# A nanobody against a 4-vinyl reductase 4VR domain protein

Our target is a 4-vinyl reductase 4VR domain-containing protein from a Nitrososphaerota archaeon.

Target sequence: MQQPDSVQLPKIEDFYDLSYESGEIHLRGVKGRAFMLPTKAWATLRASLSHLFKENAIQFMSHAGYAVGISFVEQTQKLEGKPKKLLRILLSIAKTSGWGHFSIEGDTDNGTQLTVIAKNCSFCHNETSTESPVCYFLVGFVNGLVDSLYGKPHTAAETRCGGMGGETCEIKIRELRPATGGETRGSNDRIVTRKSGAEESRS

Starting nanobody, numbered sequentially along the chain: QVQLQESGGGLVQPGGSLRLSCAASGSISGIFRVGWYRQAPGKQREPVAISRNFLPPAYAEPVKGRFTISRDNAQNKVYLQMNSLKPEDTAVYYCWLHEFGDEDASWGQGTQVTVSS

Computed backbone of the complex, before any changes:
Amino acid sequence: MQQPDSVQLPKIEDFYDLSYESGEIHLRGVKGRAFMLPTKAWATLRASLSHLFKENAIQFMSHAGYAVGISFVEQTQKLEGKPKKLLRILLSIAKTSGWGHFSIEGDTDNGTQLTVIAKNCSFCHNETSTESPVCYFLVGFVNGLVDSLYGKPHTAAETRCGGMGGETCEIKIRELRPATGGETRGSNDRIVTRKSGAEESRS
Amino acid sequence: QVQLQESGGGLVQPGGSLRLSCAASGSISGIFRVGWYRQAPGKQREPVAISRNFLPPAYAEPVKGRFTISRDNAQNKVYLQMNSLKPEDTAVYYCWLHEFGDEDASWGQGTQVTVSS
């Protein structure tokens, strides 16, 4: 009734060079130093920013993630290949950094519509029953990766989140496209909304 | 509900310059990304320039070194300085802005730029 002998699984030291004397950690395959942050420390940081900045914390965390995603591509862009291969490599590095397990669905060849699915996401690990998705840093990060790799702007949103009690985090990413003829749904709606109650000189 | 209106387009000779302006009806100081797209006759719209907080501006390859994006958060305006204009720059130029979390960007109506002898 003994458990089977363990399969020799990858060890954390297979992905890091650690110097105990200097206190330096280097993630193999990425330029520069790394450090570890417990998921509880991240949850505390997120909660602190949310208390201080309220709904603006979403934009700040998404922006920070986007900038980090751009930087991450630049730090590893010596790897050659098509965008879909590089996206998989970069998400695999995030996995070995403890961010979670990632998979990609959709048009990975052209990058017009993608879904990034994260299991065991560290960014919502310590969250319970949130009213809305909370992985804004990760959303920004993935948006930055995709924009850089495919050379065009995208919109990204978390449509399922483990912090809300789901099994996965799902981030939908879509190429940003203007409406035909310079008119957009949003621009048209805002014009109509501005003119509700009284039509101005244009009509 | 931010509305955008472009101006500053027109007819210019090759080698000339134009400065496009985009006026926003509301604050842009908190907006992460603002930029310009263009659509030439018979072609799809394509990105031209993007202004992003904390990051250097990004430009499409055909316009690098010739075009400069900037913004004035106090006046809620975005600019595109276009130098050394070429006939292939002939297009309708659209201003846009996008906040993280929004499903779609806000777009202007466009301004025509024509580069012709």

Every structure here, and every gain, loss or tie, is computed rather than measured.

## CDR3 and CDR1

We begin with two mutations in the binder's CDR3, D to S at position 102 and S to W at position 106. With these, the binder likely ranks alongside the starting design. Neither original residue has a steady contact. Now S102 grazes the target's T155, and the large W106 ring rests on the target's N188, I191 and R194. But the pose shifts, and the binder's framework Y37 loses its hydrogen bond to the target's L176 backbone, perhaps cancelling any benefit. The start remains our working design.

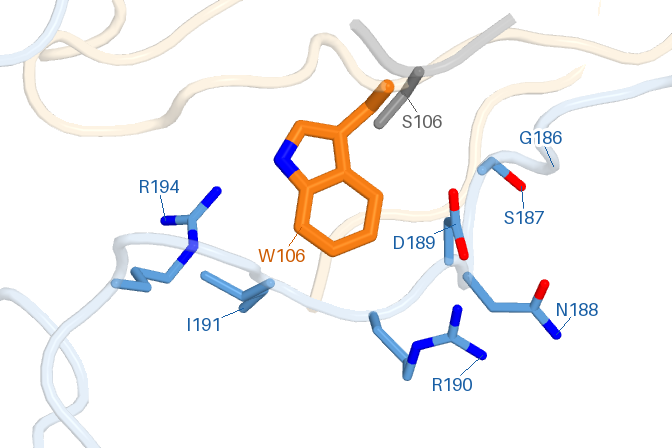
S to W at position 106 near target N188, I191 and R194, with the old side chain gray, the new one orange and the target blue. Each close-up shows one of several predicted models, with close polar atoms joined by dashes; the description keeps to bonds found in a majority of the models.

Round two moves to CDR1, with F to N at position 32 and R to Y at position 33. The model reports greatly impaired binding, with no reliable pose. Look at what we give up. The binder's F32 lies against the target's H63 and Y66, while its R33 forms a salt bridge with the target's D147 and a hydrogen bond to the H154 backbone. Asparagine lacks the ring and tyrosine lacks the charge, so either could be responsible.

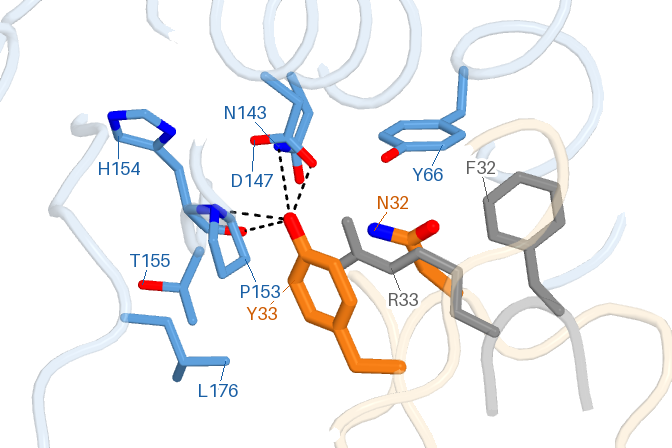
F to N at position 32 and R to Y at position 33, with target Y66, D147 and H154.

Next come R to S at position 33 and S to N at position 106. The binder's predicted hold loosens sharply, and its placement is uncertain. The binder's S106 has no steady contact to lose, so suspicion falls on position 33, where serine is too short and uncharged to replace arginine.

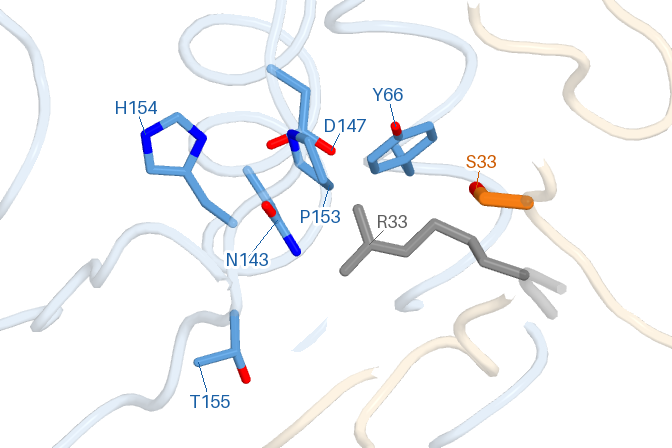
R to S at position 33, with target N143, D147 and H154.

Round four pairs R to T at position 33 with A to K at position 105. Computationally, this binder compares very unfavorably with the working design, and no dependable pose emerges. Threonine cannot make the salt bridge. Lysine also puts a long, charged chain where the binder's A105 just brushes the target's hydrophobic L176.

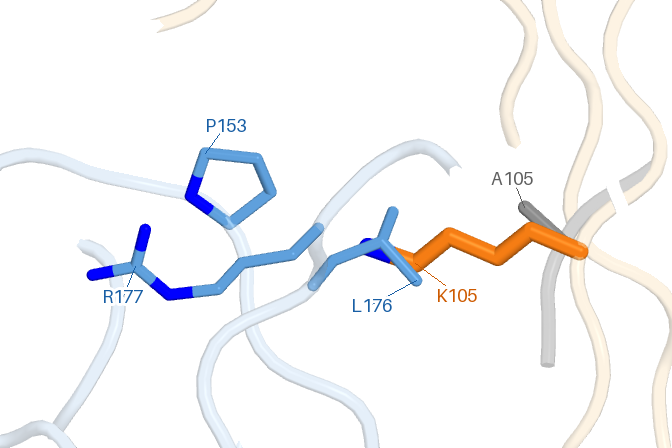
A to K at position 105, laid onto the earlier pose, with target P153, L176 and R177.

## Around the target's Q59, H63 and Y66

Now take F to Y at position 32 and L to I at position 55, in CDR2. The predicted interaction is essentially unaffected. The binder's Y32 keeps the ring contacts with the target's H63 and Y66, and its I55 still covers the target's Y66 and A67 while adding I70. Preserving aromatic and hydrophobic character seems to be tolerated, although the pose moves and the binder's Y37 again loses its hydrogen bond. We keep the working design.

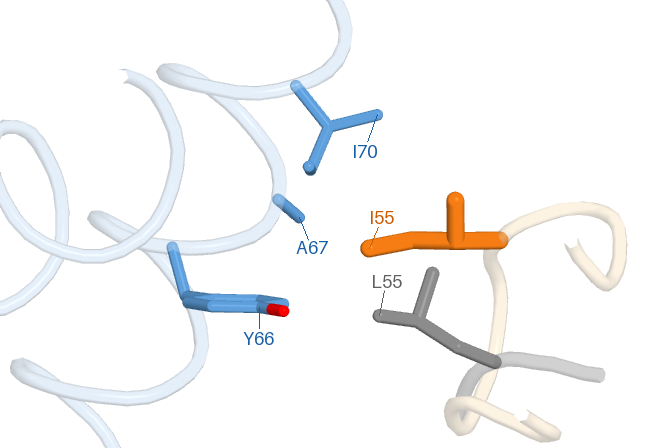
L to I at position 55, with target Y66, A67 and I70.

Round six tests R to P at position 33 and S to A at position 106. The computed verdict is a large loss, without a trustworthy pose. Proline offers nothing to the target's D147 or H154 backbone, and it may also distort CDR1.

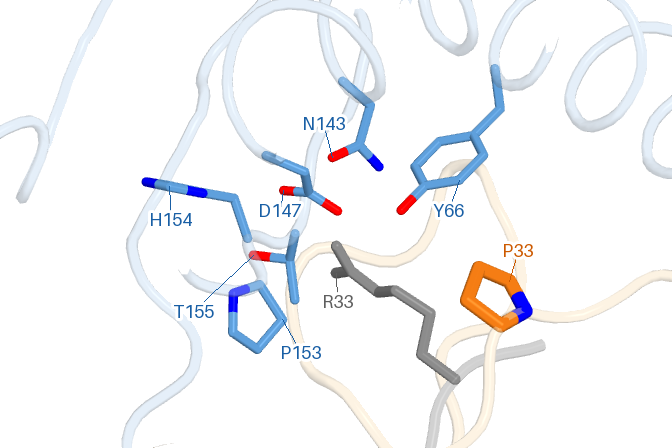
R to P at position 33, with target D147 and H154.

With E to D at position 99 and D to E at position 104, the binder likely ranks level with the working design. In a shifted pose, the binder's position 99 trades packing against the target's Q59 for a hydrogen bond to it. The longer E104 finds a salt bridge with the target's R174, where D104 had no steady partner. These polar contacts bring no net gain, so neither mutation is kept.

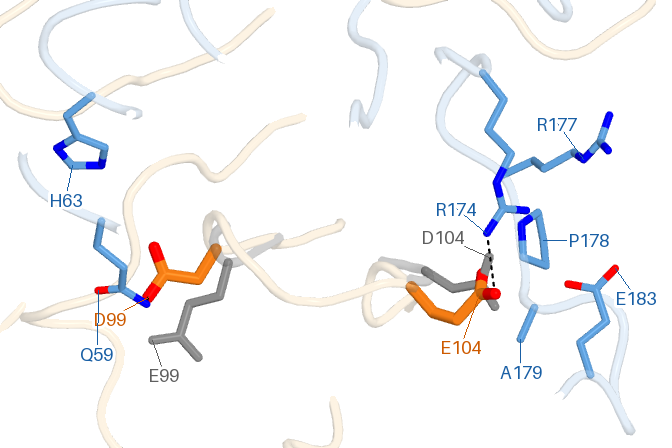
E to D at position 99 and D to E at position 104, with the old binder laid onto the new pose near target Q59 and R174.

## CDR3 between helix and strand

Round eight brings F to L at position 100 and D to Y at position 102. The model reports improved binding. The binder's L100 keeps phenylalanine's contacts with the target's S62, H63 and Y66, but drops N143. Its Y102 lightly touches the target's T155, A156 and A157, and the backbone of its E103 gains a hydrogen bond to T155. The loop may sit better along that strand, though we cannot credit either mutation alone. This becomes the working design.

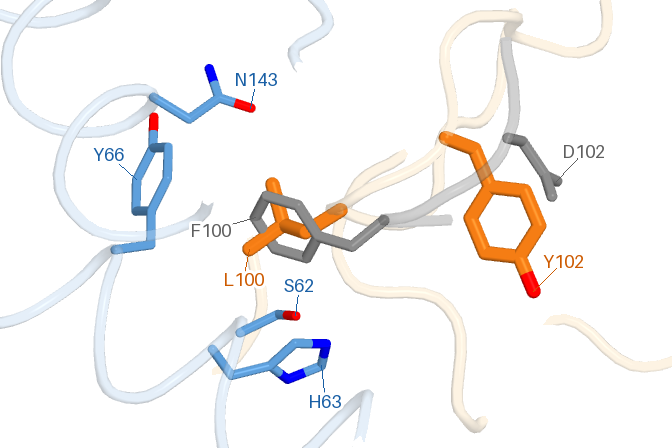
F to L at position 100 and D to Y at position 102, with target S62, H63, Y66 and N143.

We then try L to F at position 100 with A to E at position 105. The predicted hold weakens greatly, and the model cannot settle on a pose. Phenylalanine fitted in the starting design, so the likelier cause is a charge beside the target's L176, which the binder's A105 had been grazing. Still, F100 might suit the new Y102 poorly.

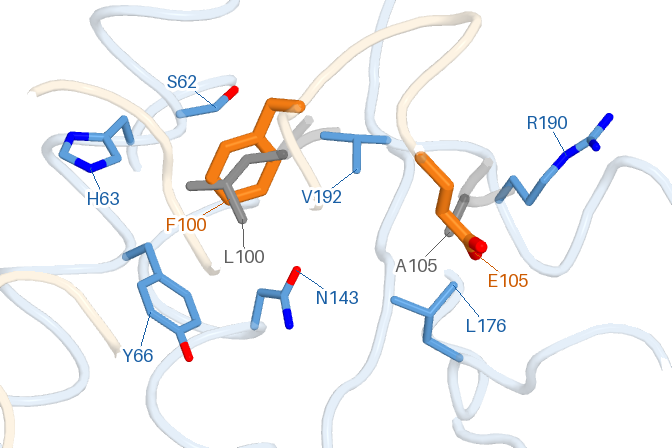
L to F at position 100 and A to E at position 105, with target H63, Y66 and L176.

Round ten makes F to T at position 54 and G to F at position 101. Computationally, the variant compares unfavorably with the working design. The binder's F54 rested on the target's H63, and threonine loses that contact. Its G101 only skimmed the target's V139, A156 and A157, whereas F101 leans on the target's I58 in a shifted pose. Lost packing or a less flexible loop could explain the drop.

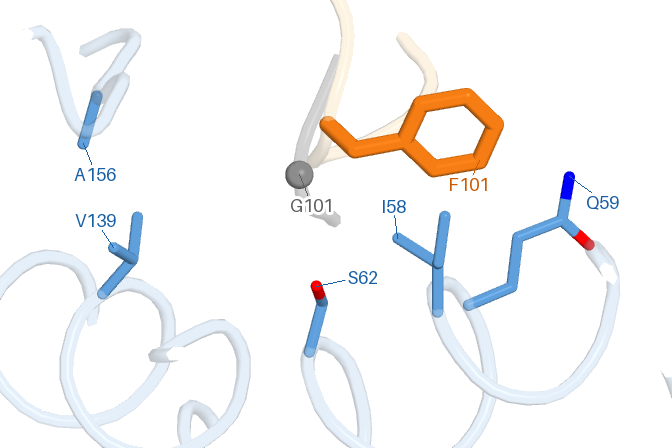
G to F at position 101, with target I58, V139 and A156.

Next we combine R to Y at position 33 with F to W at position 54. The predicted interaction suffers badly, leaving no credible pose. Tryptophan adds bulk by the target's H63, but the familiar suspect is the missing salt bridge to the target's D147.

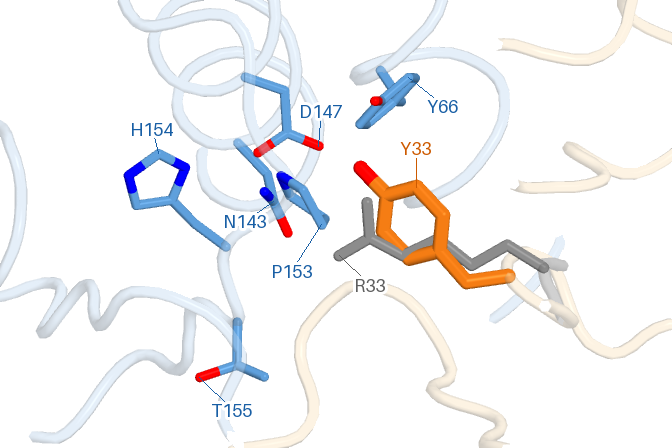
R to Y at position 33, laid onto the earlier pose, with target D147 and H154.

Round twelve introduces L to Y at position 100 and D to E at position 104. The computed verdict is a large gain. The binder's Y100 packs against the target's Q59, S62 and H63, giving up Y66. It also hydrogen bonds to H63 and, through its own backbone, to Q59. A ring with a hydroxyl plausibly suits this polar stretch of helix. As the pose shifts, the binder's R33 picks up the target's Y66 and a hydrogen bond to N143, while its Y37 loses the bond to the target's L176. The binder's E104, previously out of steady contact, only brushes the target's T155 and S187. Tyrosine therefore looks the likelier contributor, though it is not tested alone. We carry both forward.

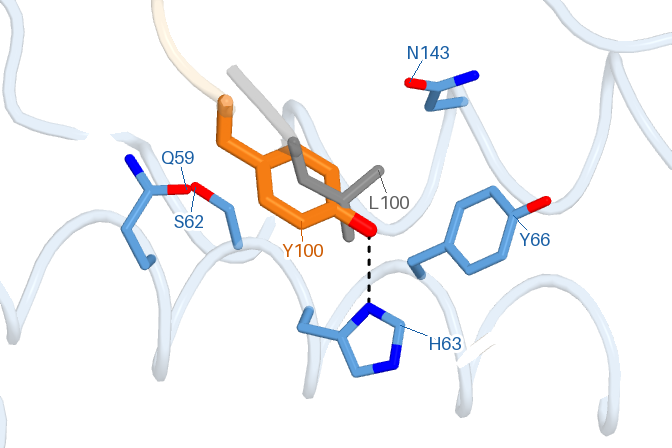
L to Y at position 100, with target Q59, S62 and H63.

With G to V at position 101 and Y to Q at position 102, the binder likely ranks far below the working design. Yet both gain contacts where there was little before. The binder's V101 meets the target's S62 and makes backbone hydrogen bonds to T155 and A156, while its Q102 bonds to the target's S62 and touches A157. Elsewhere, the pose moves and the binder's R33 loses its bond to the target's N143. The contacts do not readily explain so large a drop.

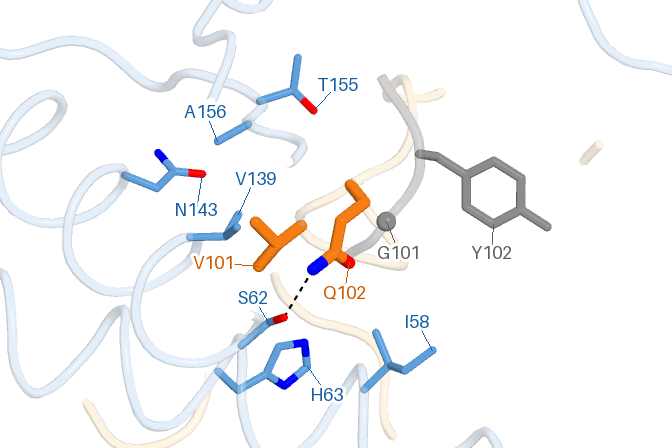
G to V at position 101 and Y to Q at position 102, with target S62, T155 and A156.

Round fourteen is Y to V at position 100 and E to D at position 104. The model reports severely impaired binding. The binder's V100 touches the target's I58, Q59 and S62, but loses H63 and the hydrogen bonds tyrosine made. Its D104 gains a salt bridge with the target's R174, which apparently cannot compensate.

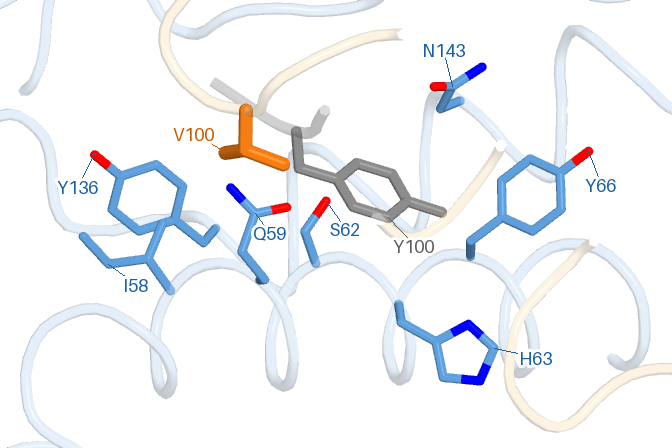
Y to V at position 100, with target I58, Q59, S62 and H63.

## CDR1, CDR2 and the flanks of CDR3

Now consider G to E at position 30 and R to Y at position 33. The predicted hold slackens drastically, with no reliable placement. The binder's G30 barely reaches the target's Q59, but its R33 now engages the target's Y66, N143, D147 and H154, so removing arginine is the likelier cause.

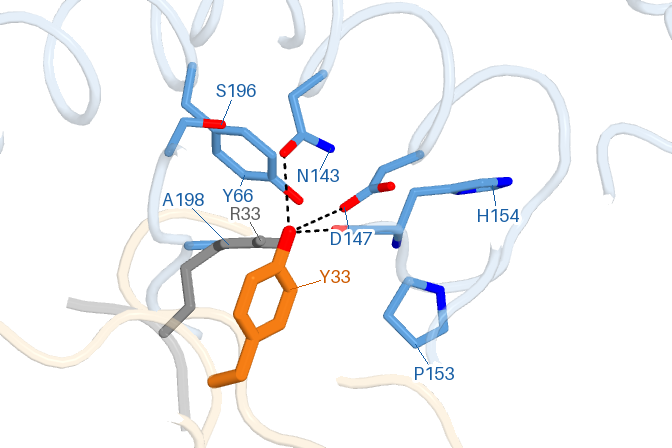
R to Y at position 33, with target Y66, N143, D147 and H154.

Round sixteen pairs G to D at position 30 with F to Y at position 54. Computationally, this binder fares far worse than the working design, and its pose is unresolved. The binder's G30 and F54 only graze the target's Q59 and H63, respectively, so lost contacts explain little. Perhaps CDR1 needs glycine's flexibility, or the added hydroxyl fits poorly.

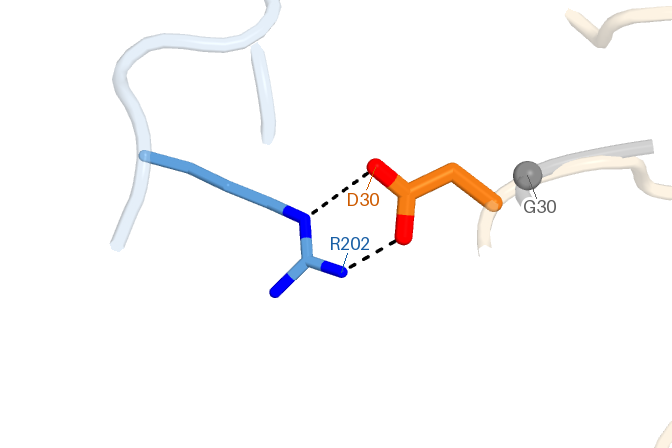
G to D at position 30, with target R202.

Then come W to F at position 96 and E to R at position 103. The predicted interaction suffers. The binder's smaller F96 keeps the target's L176 but loses P153. Its E103 had a salt bridge with the target's R174 and a backbone hydrogen bond to T155. R103 loses both and brings like charges together, although it touches the target's D189 and I191. Repulsion and reduced packing may both contribute.

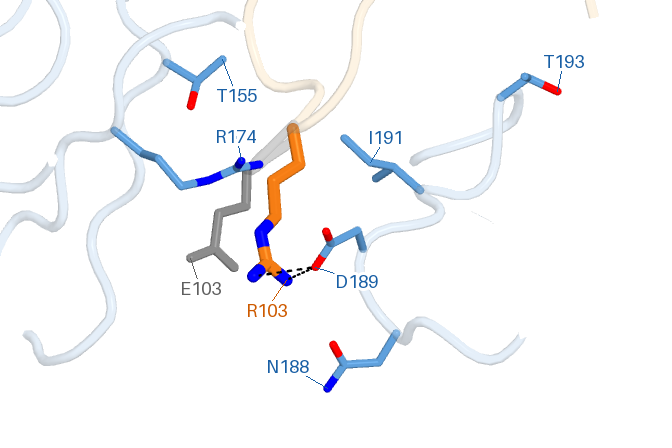
E to R at position 103, with target T155, R174, D189 and I191.

## What this target wants

Our best design comes from round twelve and carries Y100, Y102 and E104. It is predicted to bind far better than the start, with a confidently modelled interface.

Final sequence: QVQLQESGGGLVQPGGSLRLSCAASGSISGIFRVGWYRQAPGKQREPVAISRNFLPPAYAEPVKGRFTISRDNAQNKVYLQMNSLKPEDTAVYYCWLHEYGYEEASWGQGTQVTVSS

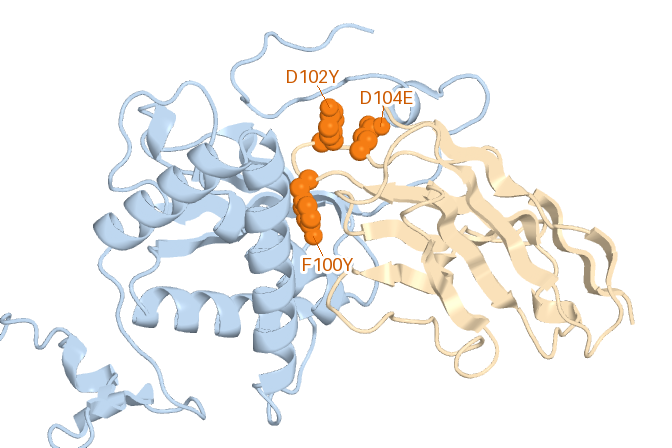
The final complex, with the target pale blue, the binder pale orange and side chains that differ from the start as orange spheres.

The predictions favor arginine at binder position 33, reaching the target's D147, N143 and H154 backbone. Every variant replacing it fares far worse, though each carries a second mutation. Along the target's helix from Q59 to A67, they favor tyrosine at binder position 100, an aromatic ring at 32 and a hydrophobic side chain at 55.

Across the interface, they favor an acid at binder position 103, facing the target's R174. The binder's Y37, W96 and W107 cover the target's P153, L176 and P178, though only W96 is varied. Y102 and E104 arrive with the gains, but their own contributions are unresolved.

On the evidence of paired mutations, the predictions favor keeping the binder's G30, F54 and G101, and avoiding a charge at 105. They give no reason to chase contacts for their own sake: several variants add hydrogen bonds or salt bridges and still rank no higher.